Q: The target is a putative uroporphyrin-III c-methyltransferase from Gammaproteobacteria: MIVCKRVYEDKDGYNEGYRVLVDKLWPRGVKKADFHYDEWNKAVAPSTELRKWFHETEDFAEFTQRYNKELEASPENWQSLLAIAKEKSLVLLYSGKDEQHNNAVVLKNFLEHRLSEIK

The starting binder is a nanobody, numbered sequentially along its chain: EVQLVESGGGLVQAGGSLRLFCAASGFTVGSSVMAWLRQAPGKRREWVALILPKGYTVYADSVKDRFTISRDNAKNTVSLQMNSLKPEDTAIYFCARRDDGGSMLWGQGTQVTVSS

Structure prediction before any mutation:
């Protein structure tokens, strides 16, 4: 099971499986010592160029297509996440305000599609 | 200075076994996500196995049940036991560390060649 959770909406975080931050930048105002996570995977996040483009255009459909292409080009960045998701819940942590149109949602759908191809 | 040095590679017949070692310096292997990756000739580098700080291990499907990643905190090493080797396992094997900030550090690699 793959779940997206916004960092600022995550109260306690235990018993939620493997918790990975999938943003390029550390969440503003969050101390590492006070935040429950297992991994920060900057490499799986959208490129800086794509992130800035999306911030300016807000075109989620095109963002989704471009981010999927970035993911397809660098399987080494997410293959371990796919393997973890087979064995336990995977929690994709993100900081953006839009809970429906963000990089974590795109990554979740990408990984779920890959999981369906394996099974 | 942070360094990873792989060793234990060599030539082995199909069906054989080999154990790779990764010696770490400048950090504690038990506090990082440690991984083995490999790169076959003409192919992209692919993930093989990882071990989490909490001790959980995860494997690529292509090596599951044949390879075992382990960690020795006292010696500050990570190892990869490779059993039932196949010609398609031929590659340069890299030890890698992912720190808390997501940065990757790679070793120089060790060659494993599996002959049919």
């Amino acid at each position: 099971m793959i779940v997206c959770k916004r960092v600022y909406e995550d109260k306690d975080g235990y018993n939620e499986g493997y918790r990975v931050l999938v943003d390029k930048l550390w969440p503003r105002g969050v101390k590492k010592a006070d935040f429950h996570y297992d991994e920060w995977n900057k490499a799986v996040a959208p490129s800086t160029e794509l992130r800035k483009w999306f911030h300016e255009t807000e075109d989620f459909a095109e963002f989704t297509q471009r981010y999927n292409k970035e993911l397809e080009a660098s399987p080494e960045n997410w293959q371990s996440l796919l393997a973890i998701a087979k064995e336990k819940s995977l929690v994709l942590l993100y900081s953006g305000k839009d809970e429906q149109h963000n990089n974590a949602v795109v990554l979740k759908n990408f990984l779920e599609h890959r999981l369906s191809e394996i099974k | 200075e942070v360094q990873l040095v792989e060793s234990g590679g060599g030539l082995v017949q199909a069906g054989g076994s080999l154990r790779l070692f990764c010696a770490a310096s400048g950090f504690t292997v038990g506090s990082s996500v440690m991984a083995w990756l490999r790169q076959a000739p003409g192919k992209r580098r692919e993930w093989v196995a990882l071990i989490l700080p909490k001790g959980y291990t995860v494997y690529a499907d292509s090596v599951k049940d044949r390879f075992t990643i382990s960690r020795d905190n006292a010696k500050n090493t990570v190892s990869l036991q490779m059993n039932s080797l196949k010609p398609e396992d031929t590659a340069i094997y890299f030890c890698a560390r992912r720190d808390d900030g997501g940065s990757m550090l790679w070793g120089q690699g060790t060659q494993v060649t599996v002959s049919s």

Where do they meet?

A: The nanobody covers a target strand around Glu39 and a helical stretch from Gln79 to Lys86. Its CDR3 meets the strand, while CDR2 and framework residue Trp47 lie against the helix. All structures and outcomes here are computer predictions, with nothing measured in a lab. Each candidate is compared with the baseline, the best design so far.

Q: What do Leu50→Phe in CDR2 and Gly101→Pro and Gly102→Pro in CDR3 do? Leu50 rests on target Ser80, Gly101's backbone hydrogen-bonds to target Lys42, and Gly102 grazes target Trp40 and Lys42.

A: The candidate underperforms in silico, with no reliable binding pose. Prolines may restrict the loop too much, but no single mutation can be blamed.

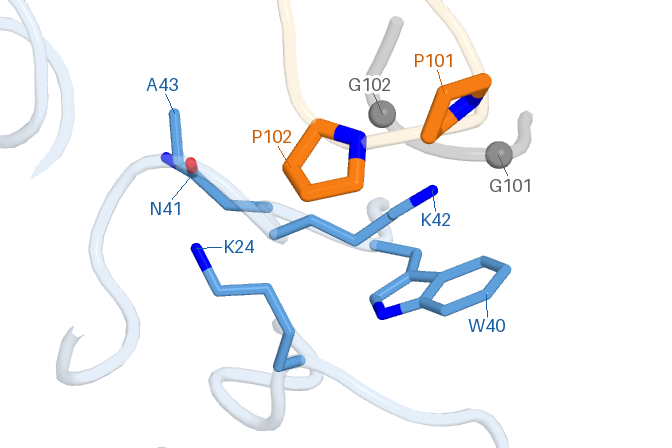
Gly101→Pro and Gly102→Pro overlaid on the baseline pose near target Trp40 and Lys42, with old side chains gray, new ones orange and target residues blue. Throughout, dashed lines are the polar contacts of just the one model drawn; the text follows the consensus of the predictions, so the two can differ.

Q: And Val33→Asp in CDR1, with Leu52→Met and Gly101→Ile? Val33 brushes target Tyr18, Leu52 packs against it, and Gly101 bonds to target Lys42.

A: This ranks lower, and its placement is uncertain. Aspartate near the target's Glu39 could be unfavorable, though its effect isn't separable.

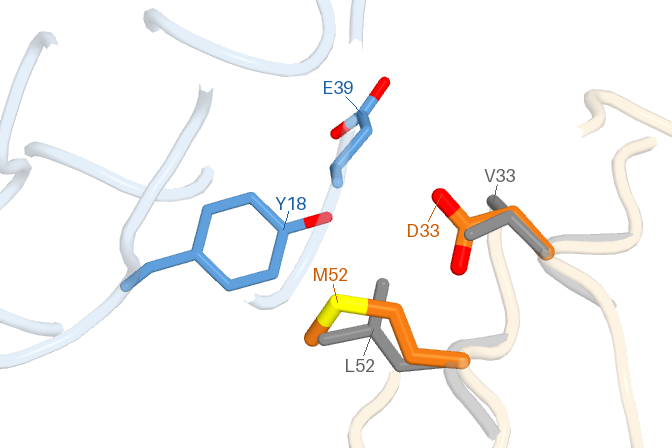
Val33→Asp and Leu52→Met overlaid on the baseline pose near target Tyr18 and Glu39.

Q: What about Pro53→Lys? This CDR2 proline has no consistent target contact.

A: The predicted effect is positive, so Lys53 enters the baseline. It just reaches target Asp38, and the nanobody's Arg98 gains a hydrogen bond to target Asn41. A positive charge near that acid, or a freer backbone, may help.

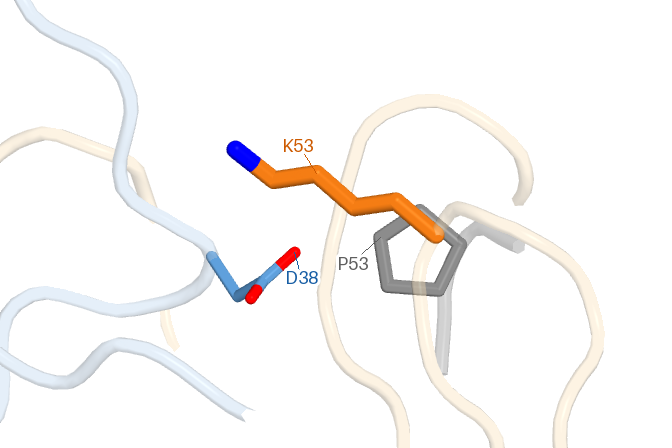
Pro53→Lys beside target Asp38.

Q: How does Arg98→Gln fare? This CDR3 arginine lies against target Glu39 and Asn41, making a salt bridge to the first and a hydrogen bond to the second.

A: It comes out far behind in the prediction, and no dependable pose emerges. This version of the loop probably relies on the charge pairing.

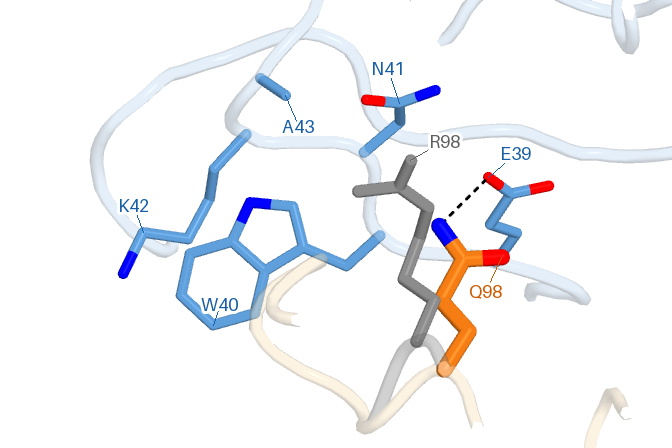
Arg98→Gln near target Glu39 and Asn41.

Q: In CDR2, Tyr56 hydrogen-bonds to target Glu87 and packs against target Lys88. What happens with Tyr56→Asn?

A: The candidate ranks lower and has no settled position on the target. Asparagine may be too short to preserve those contacts.

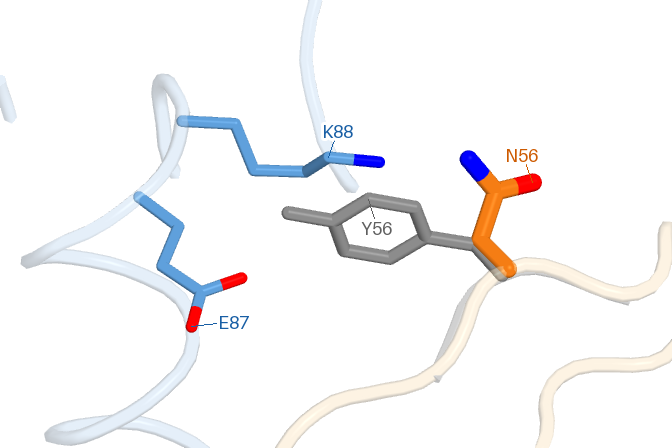
Tyr56→Asn near target Glu87 and Lys88.

Q: Suppose Leu52→Met, Arg98→Gln and Met104→Leu come together. Leu52 contacts target Tyr18, Arg98 holds target Glu39 and Asn41, and Met104 in CDR3 has no regular partner.

A: The predicted effect is strongly negative, with no trustworthy pose. The other mutations apparently fail to offset the missing arginine.

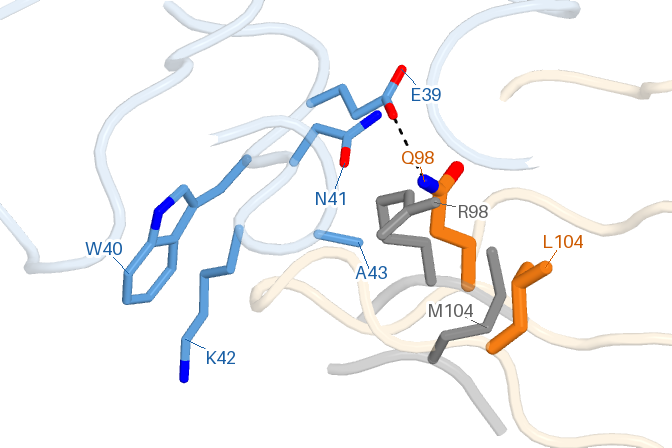
Arg98→Gln and Met104→Leu by the target stretch from Glu39 to Ala43.

Q: And Leu52→Met and Arg98→Gln with Ser103→Gly? Leu52 and Arg98 have those same partners, and Ser103 in CDR3 skims target Lys42.

A: This outperforms the baseline in silico by a wide margin, and all three mutations are kept. Met52 packs against target Tyr18 and Ile84, Gln98 hydrogen-bonds to target Glu39 and Ser80, and Gly103 still skims Lys42. The nanobody's Asp99 now rests on Glu39 and bonds to the backbone of target Trp40, while framework Leu37 meets target Glu76. Nanobody Tyr56 and Val58 lose their packing on target Lys88 and Ala83, respectively. Glycine may let CDR3 settle into a shape that suits glutamine, but the gain belongs to the combination.

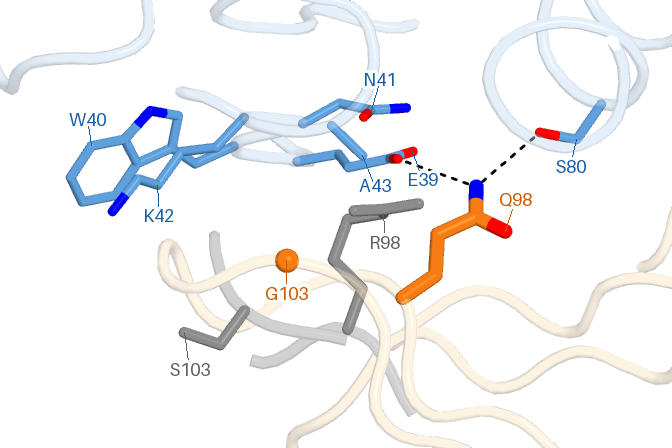
Arg98→Gln and Ser103→Gly near target Glu39, Lys42 and Ser80.

Q: Gly102 only lightly touches target Lys42. What does Gly102→Glu do?

A: It ranks lower. Glu102 finds no lasting partner, even with that lysine nearby. Nanobody Asp99 trades its contacts with target Glu39 and Trp40 for a bond to Lys42's backbone, and nanobody Leu37 leaves target Glu76. Despite some other new contacts, the loop seems to sit less well.

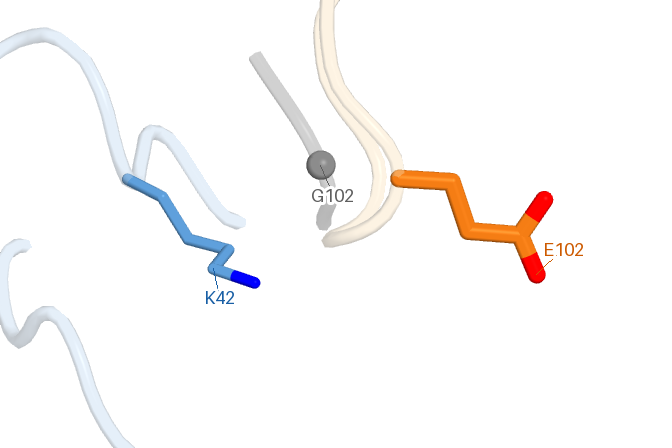
Gly102→Glu near target Lys42.

Q: What of Tyr59→Trp in CDR2, with Gly101→Leu and Gly103→Leu? Tyr59 grazes target Ala83, Gly101 bonds through its backbone to target Lys42, and Gly103 brushes that lysine.

A: The candidate underperforms badly in silico and cannot be placed with confidence. Added bulk may crowd CDR3, though any of the mutations could contribute.

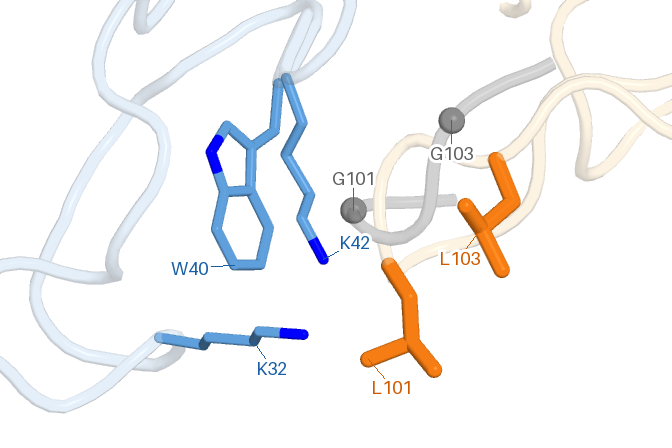
Gly101→Leu and Gly103→Leu near target Lys32, Trp40 and Lys42.

Q: And Tyr59→Phe alone, at that marginal contact with target Ala83?

A: The prediction is essentially unchanged, so Tyr59 stays. Phenylalanine grazes Ala83 too, suggesting the hydroxyl matters little. Nanobody Gln98 loses its bond to target Glu39 without evident cost.

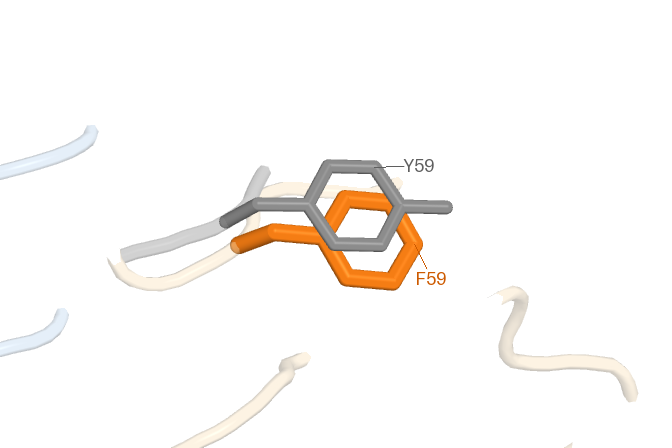
Tyr59→Phe, with no target residue near enough to be drawn.

Q: In the baseline, Gln98 hydrogen-bonds to target Glu39 and Ser80. How about Gln98→Tyr?

A: That ranks far lower. Tyrosine packs against Glu39 and still bonds to Ser80, but nanobody Asp99 loses target Glu39 and Trp40, and nanobody Leu37 loses target Glu76. The earlier CDR2 packing on target Lys88 and Ala83 returns, so the ring probably pushes the interface back toward its former arrangement.

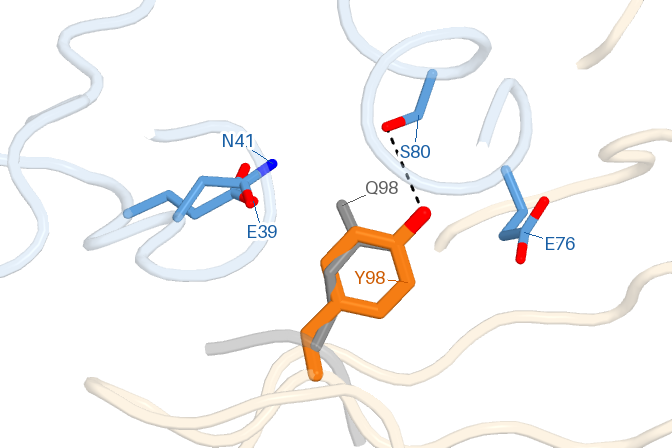
Gln98→Tyr among target Glu39, Asn41, Glu76 and Ser80.

Q: What does Gly102→Ala do, where glycine brushes target Lys42?

A: The predicted effect is negative. Alanine makes no consistent contact. A few contacts form elsewhere, but the nanobody's Leu37, Trp47 and Asp99 lose packing on target Glu76, Gln79 and Glu39, respectively. Since glutamate also falls behind here, the loop may need glycine's backbone freedom.

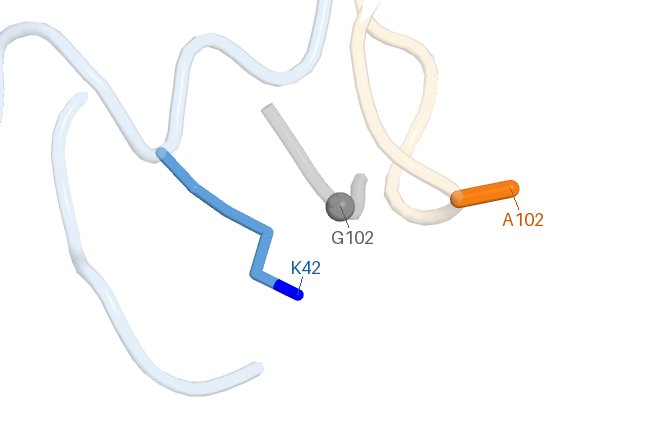
Gly102→Ala near target Lys42.

Q: Met104 now sits at the edge of target Glu76 and Asn77. What about Met104→Leu by itself?

A: It comes out ahead in the prediction and joins the baseline. Leucine keeps those light contacts and also reaches target Ala43. Its branched, less flexible side chain may fit this spot more snugly.

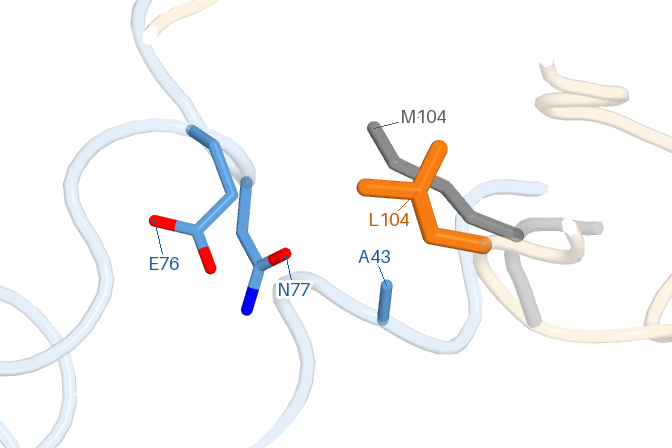
Met104→Leu near target Ala43, Glu76 and Asn77.

Q: And Tyr56→Ser, with tyrosine currently just brushing target Lys88?

A: This ranks higher, and Ser56 is carried forward. Serine has no regular target contact, so contacts don't explain the gain. Asparagine was tried while Tyr56 still bonded to target Glu87; with that bond gone, the ring may be dispensable.

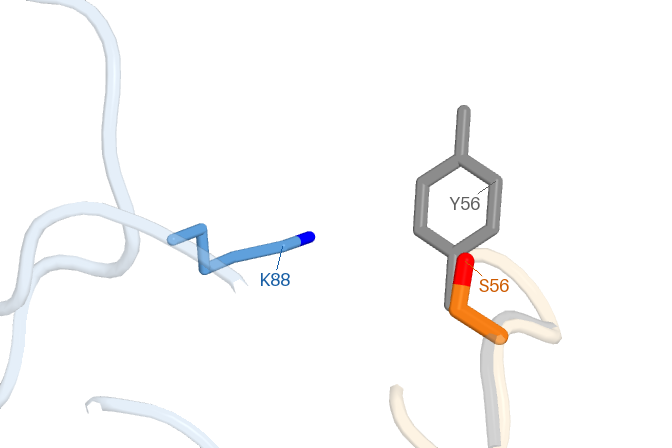
Tyr56→Ser near target Lys88.

Q: Gly103 makes only faint contact with target Lys42. How does Gly103→Gln fare?

A: It falls far behind in the prediction. Glutamine merely grazes target Ala43, while nanobody Asp99 and Gly101 lose their hydrogen bonds to target Trp40 and Lys42. This side chain seems to dislodge CDR3 from the strand.

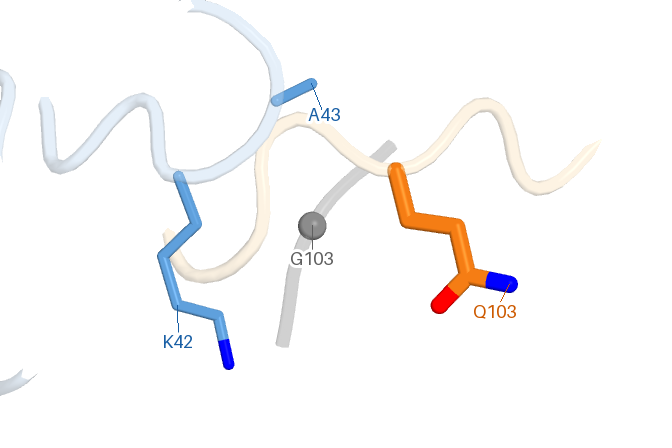
Gly103→Gln near target Lys42 and Ala43.

Q: What about Val33→Ile, Gln98→Arg and Gly102→Glu together? Val33 and Gln98 both lie against target Glu39, Gln98 also bonds to it and to target Ser80, and Gly102 skims target Lys42.

A: The predicted effect is strongly negative. Ile33 keeps the Glu39 contact and Arg98 restores the salt bridge, but Glu102 has no partner, and the bonds to target Ser80 and Trp40's backbone disappear. Glu102 already underperforms alone, so arginine's share is unclear.

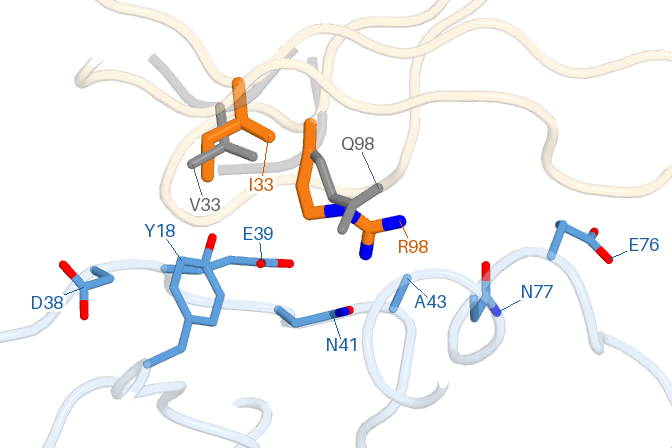
Val33→Ile and Gln98→Arg near target Tyr18, Glu39 and Asn41.

Q: And Val33→Asn, Val58→Asp and Asp99→Glu? Val33 rests on target Glu39 and Val58 on target Ile84, while Asp99 contacts Glu39 and bonds to target Trp40's backbone.

A: The candidate ranks far lower, with no convincing pose. A charge against hydrophobic Ile84 is plausibly costly, as is lengthening Asp99, but neither is tested alone.

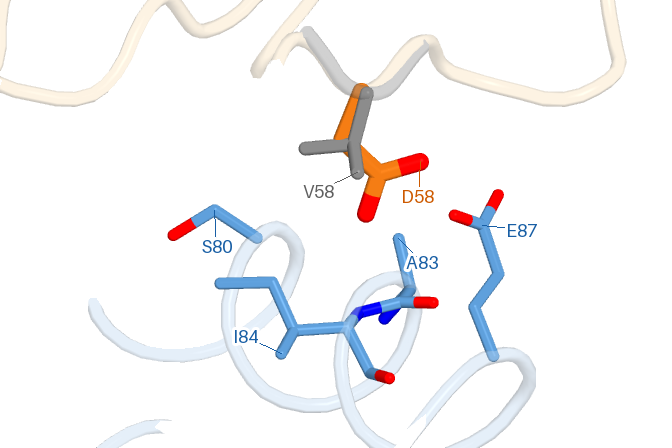
Val58→Asp overlaid on the baseline pose near target Ala83, Ile84 and Glu87.

Q: What does Gln98→Glu do, given glutamine's hydrogen bonds to target Glu39 and Ser80?

A: It underperforms heavily in silico. Those bonds vanish, and a negative charge now sits close to Glu39. Nanobody Leu50 gains packing on Ser80, but nanobody Asp99 loses its bond to target Trp40. As the shape hardly changes, repulsion and the loss of a hydrogen-bond donor are the likely causes.

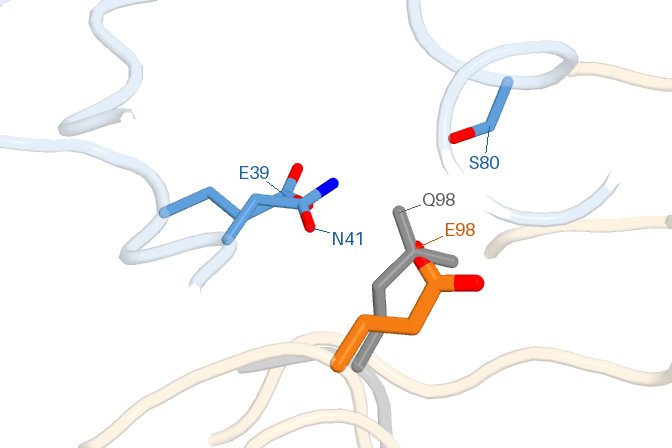
Gln98→Glu near target Glu39, Asn41 and Ser80.

Q: And Gly103→Asp, where glycine lightly touches target Lys42?

A: It ranks about level with the baseline, which keeps Gly103. Aspartate touches Lys42 just as lightly, so glycine is not essential here. Its shorter reach or its charge may explain why it is tolerated when glutamine is not.

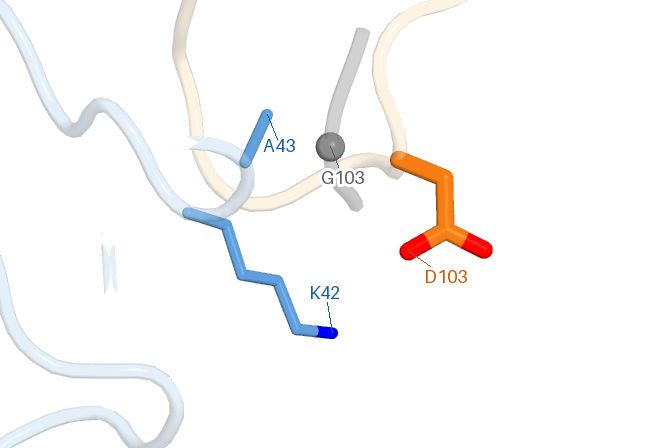
Gly103→Asp near target Lys42 and Ala43.

Q: Which design is best overall?

A: The one carrying Leu52→Met, Pro53→Lys, Tyr56→Ser, Arg98→Gln, Ser103→Gly and Met104→Leu. It ranks far above the start, with a confidently predicted interface.

Its sequence is: EVQLVESGGGLVQAGGSLRLFCAASGFTVGSSVMAWLRQAPGKRREWVALIMKKGSTVYADSVKDRFTISRDNAKNTVSLQMNSLKPEDTAIYFCARQDDGGGLLWGQGTQVTVSS

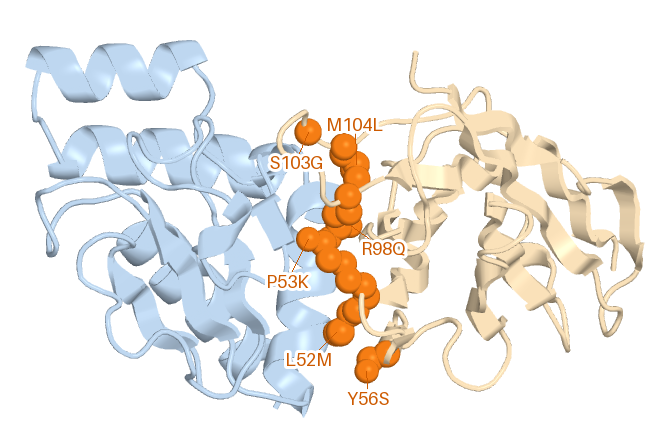
The final complex, with the target pale blue, the nanobody pale orange and side chains that differ from the start as orange spheres.

Q: What does this target want from a binder?

A: The predictions favor a CDR3 that lies closely along the target strand, with nanobody Asp99 bonding to Trp40's backbone and Gly101 to Lys42. Position 98 suits a neutral hydrogen-bonding glutamine between target Glu39 and Ser80, but only in the setting established with Met52 and Gly103; the earlier loop prefers arginine. Glycine is favored at 102, glycine or aspartate at 103, and leucine at 104, against target Ala43.

Elsewhere, the best design relies largely on hydrophobic side chains: nanobody Met52 on target Tyr18 and Ile84, Val58 on Ile84, Val33 on Glu39, and Trp47 on Gln79, Ser80 and Ala83. In the framework, Leu37 meets target Glu76, Arg44 lies against target Ala73 and Pro75, and Asp61 pairs with target Lys86, though none of these is varied. At the rim, the predictions favor lysine at 53, near target Asp38, and serine at 56 once CDR3 has resettled.

They disfavor glutamate or tyrosine at 98, alanine or glutamate at 102, glutamine at 103, and combinations that load CDR3's glycine positions with prolines or bulky residues.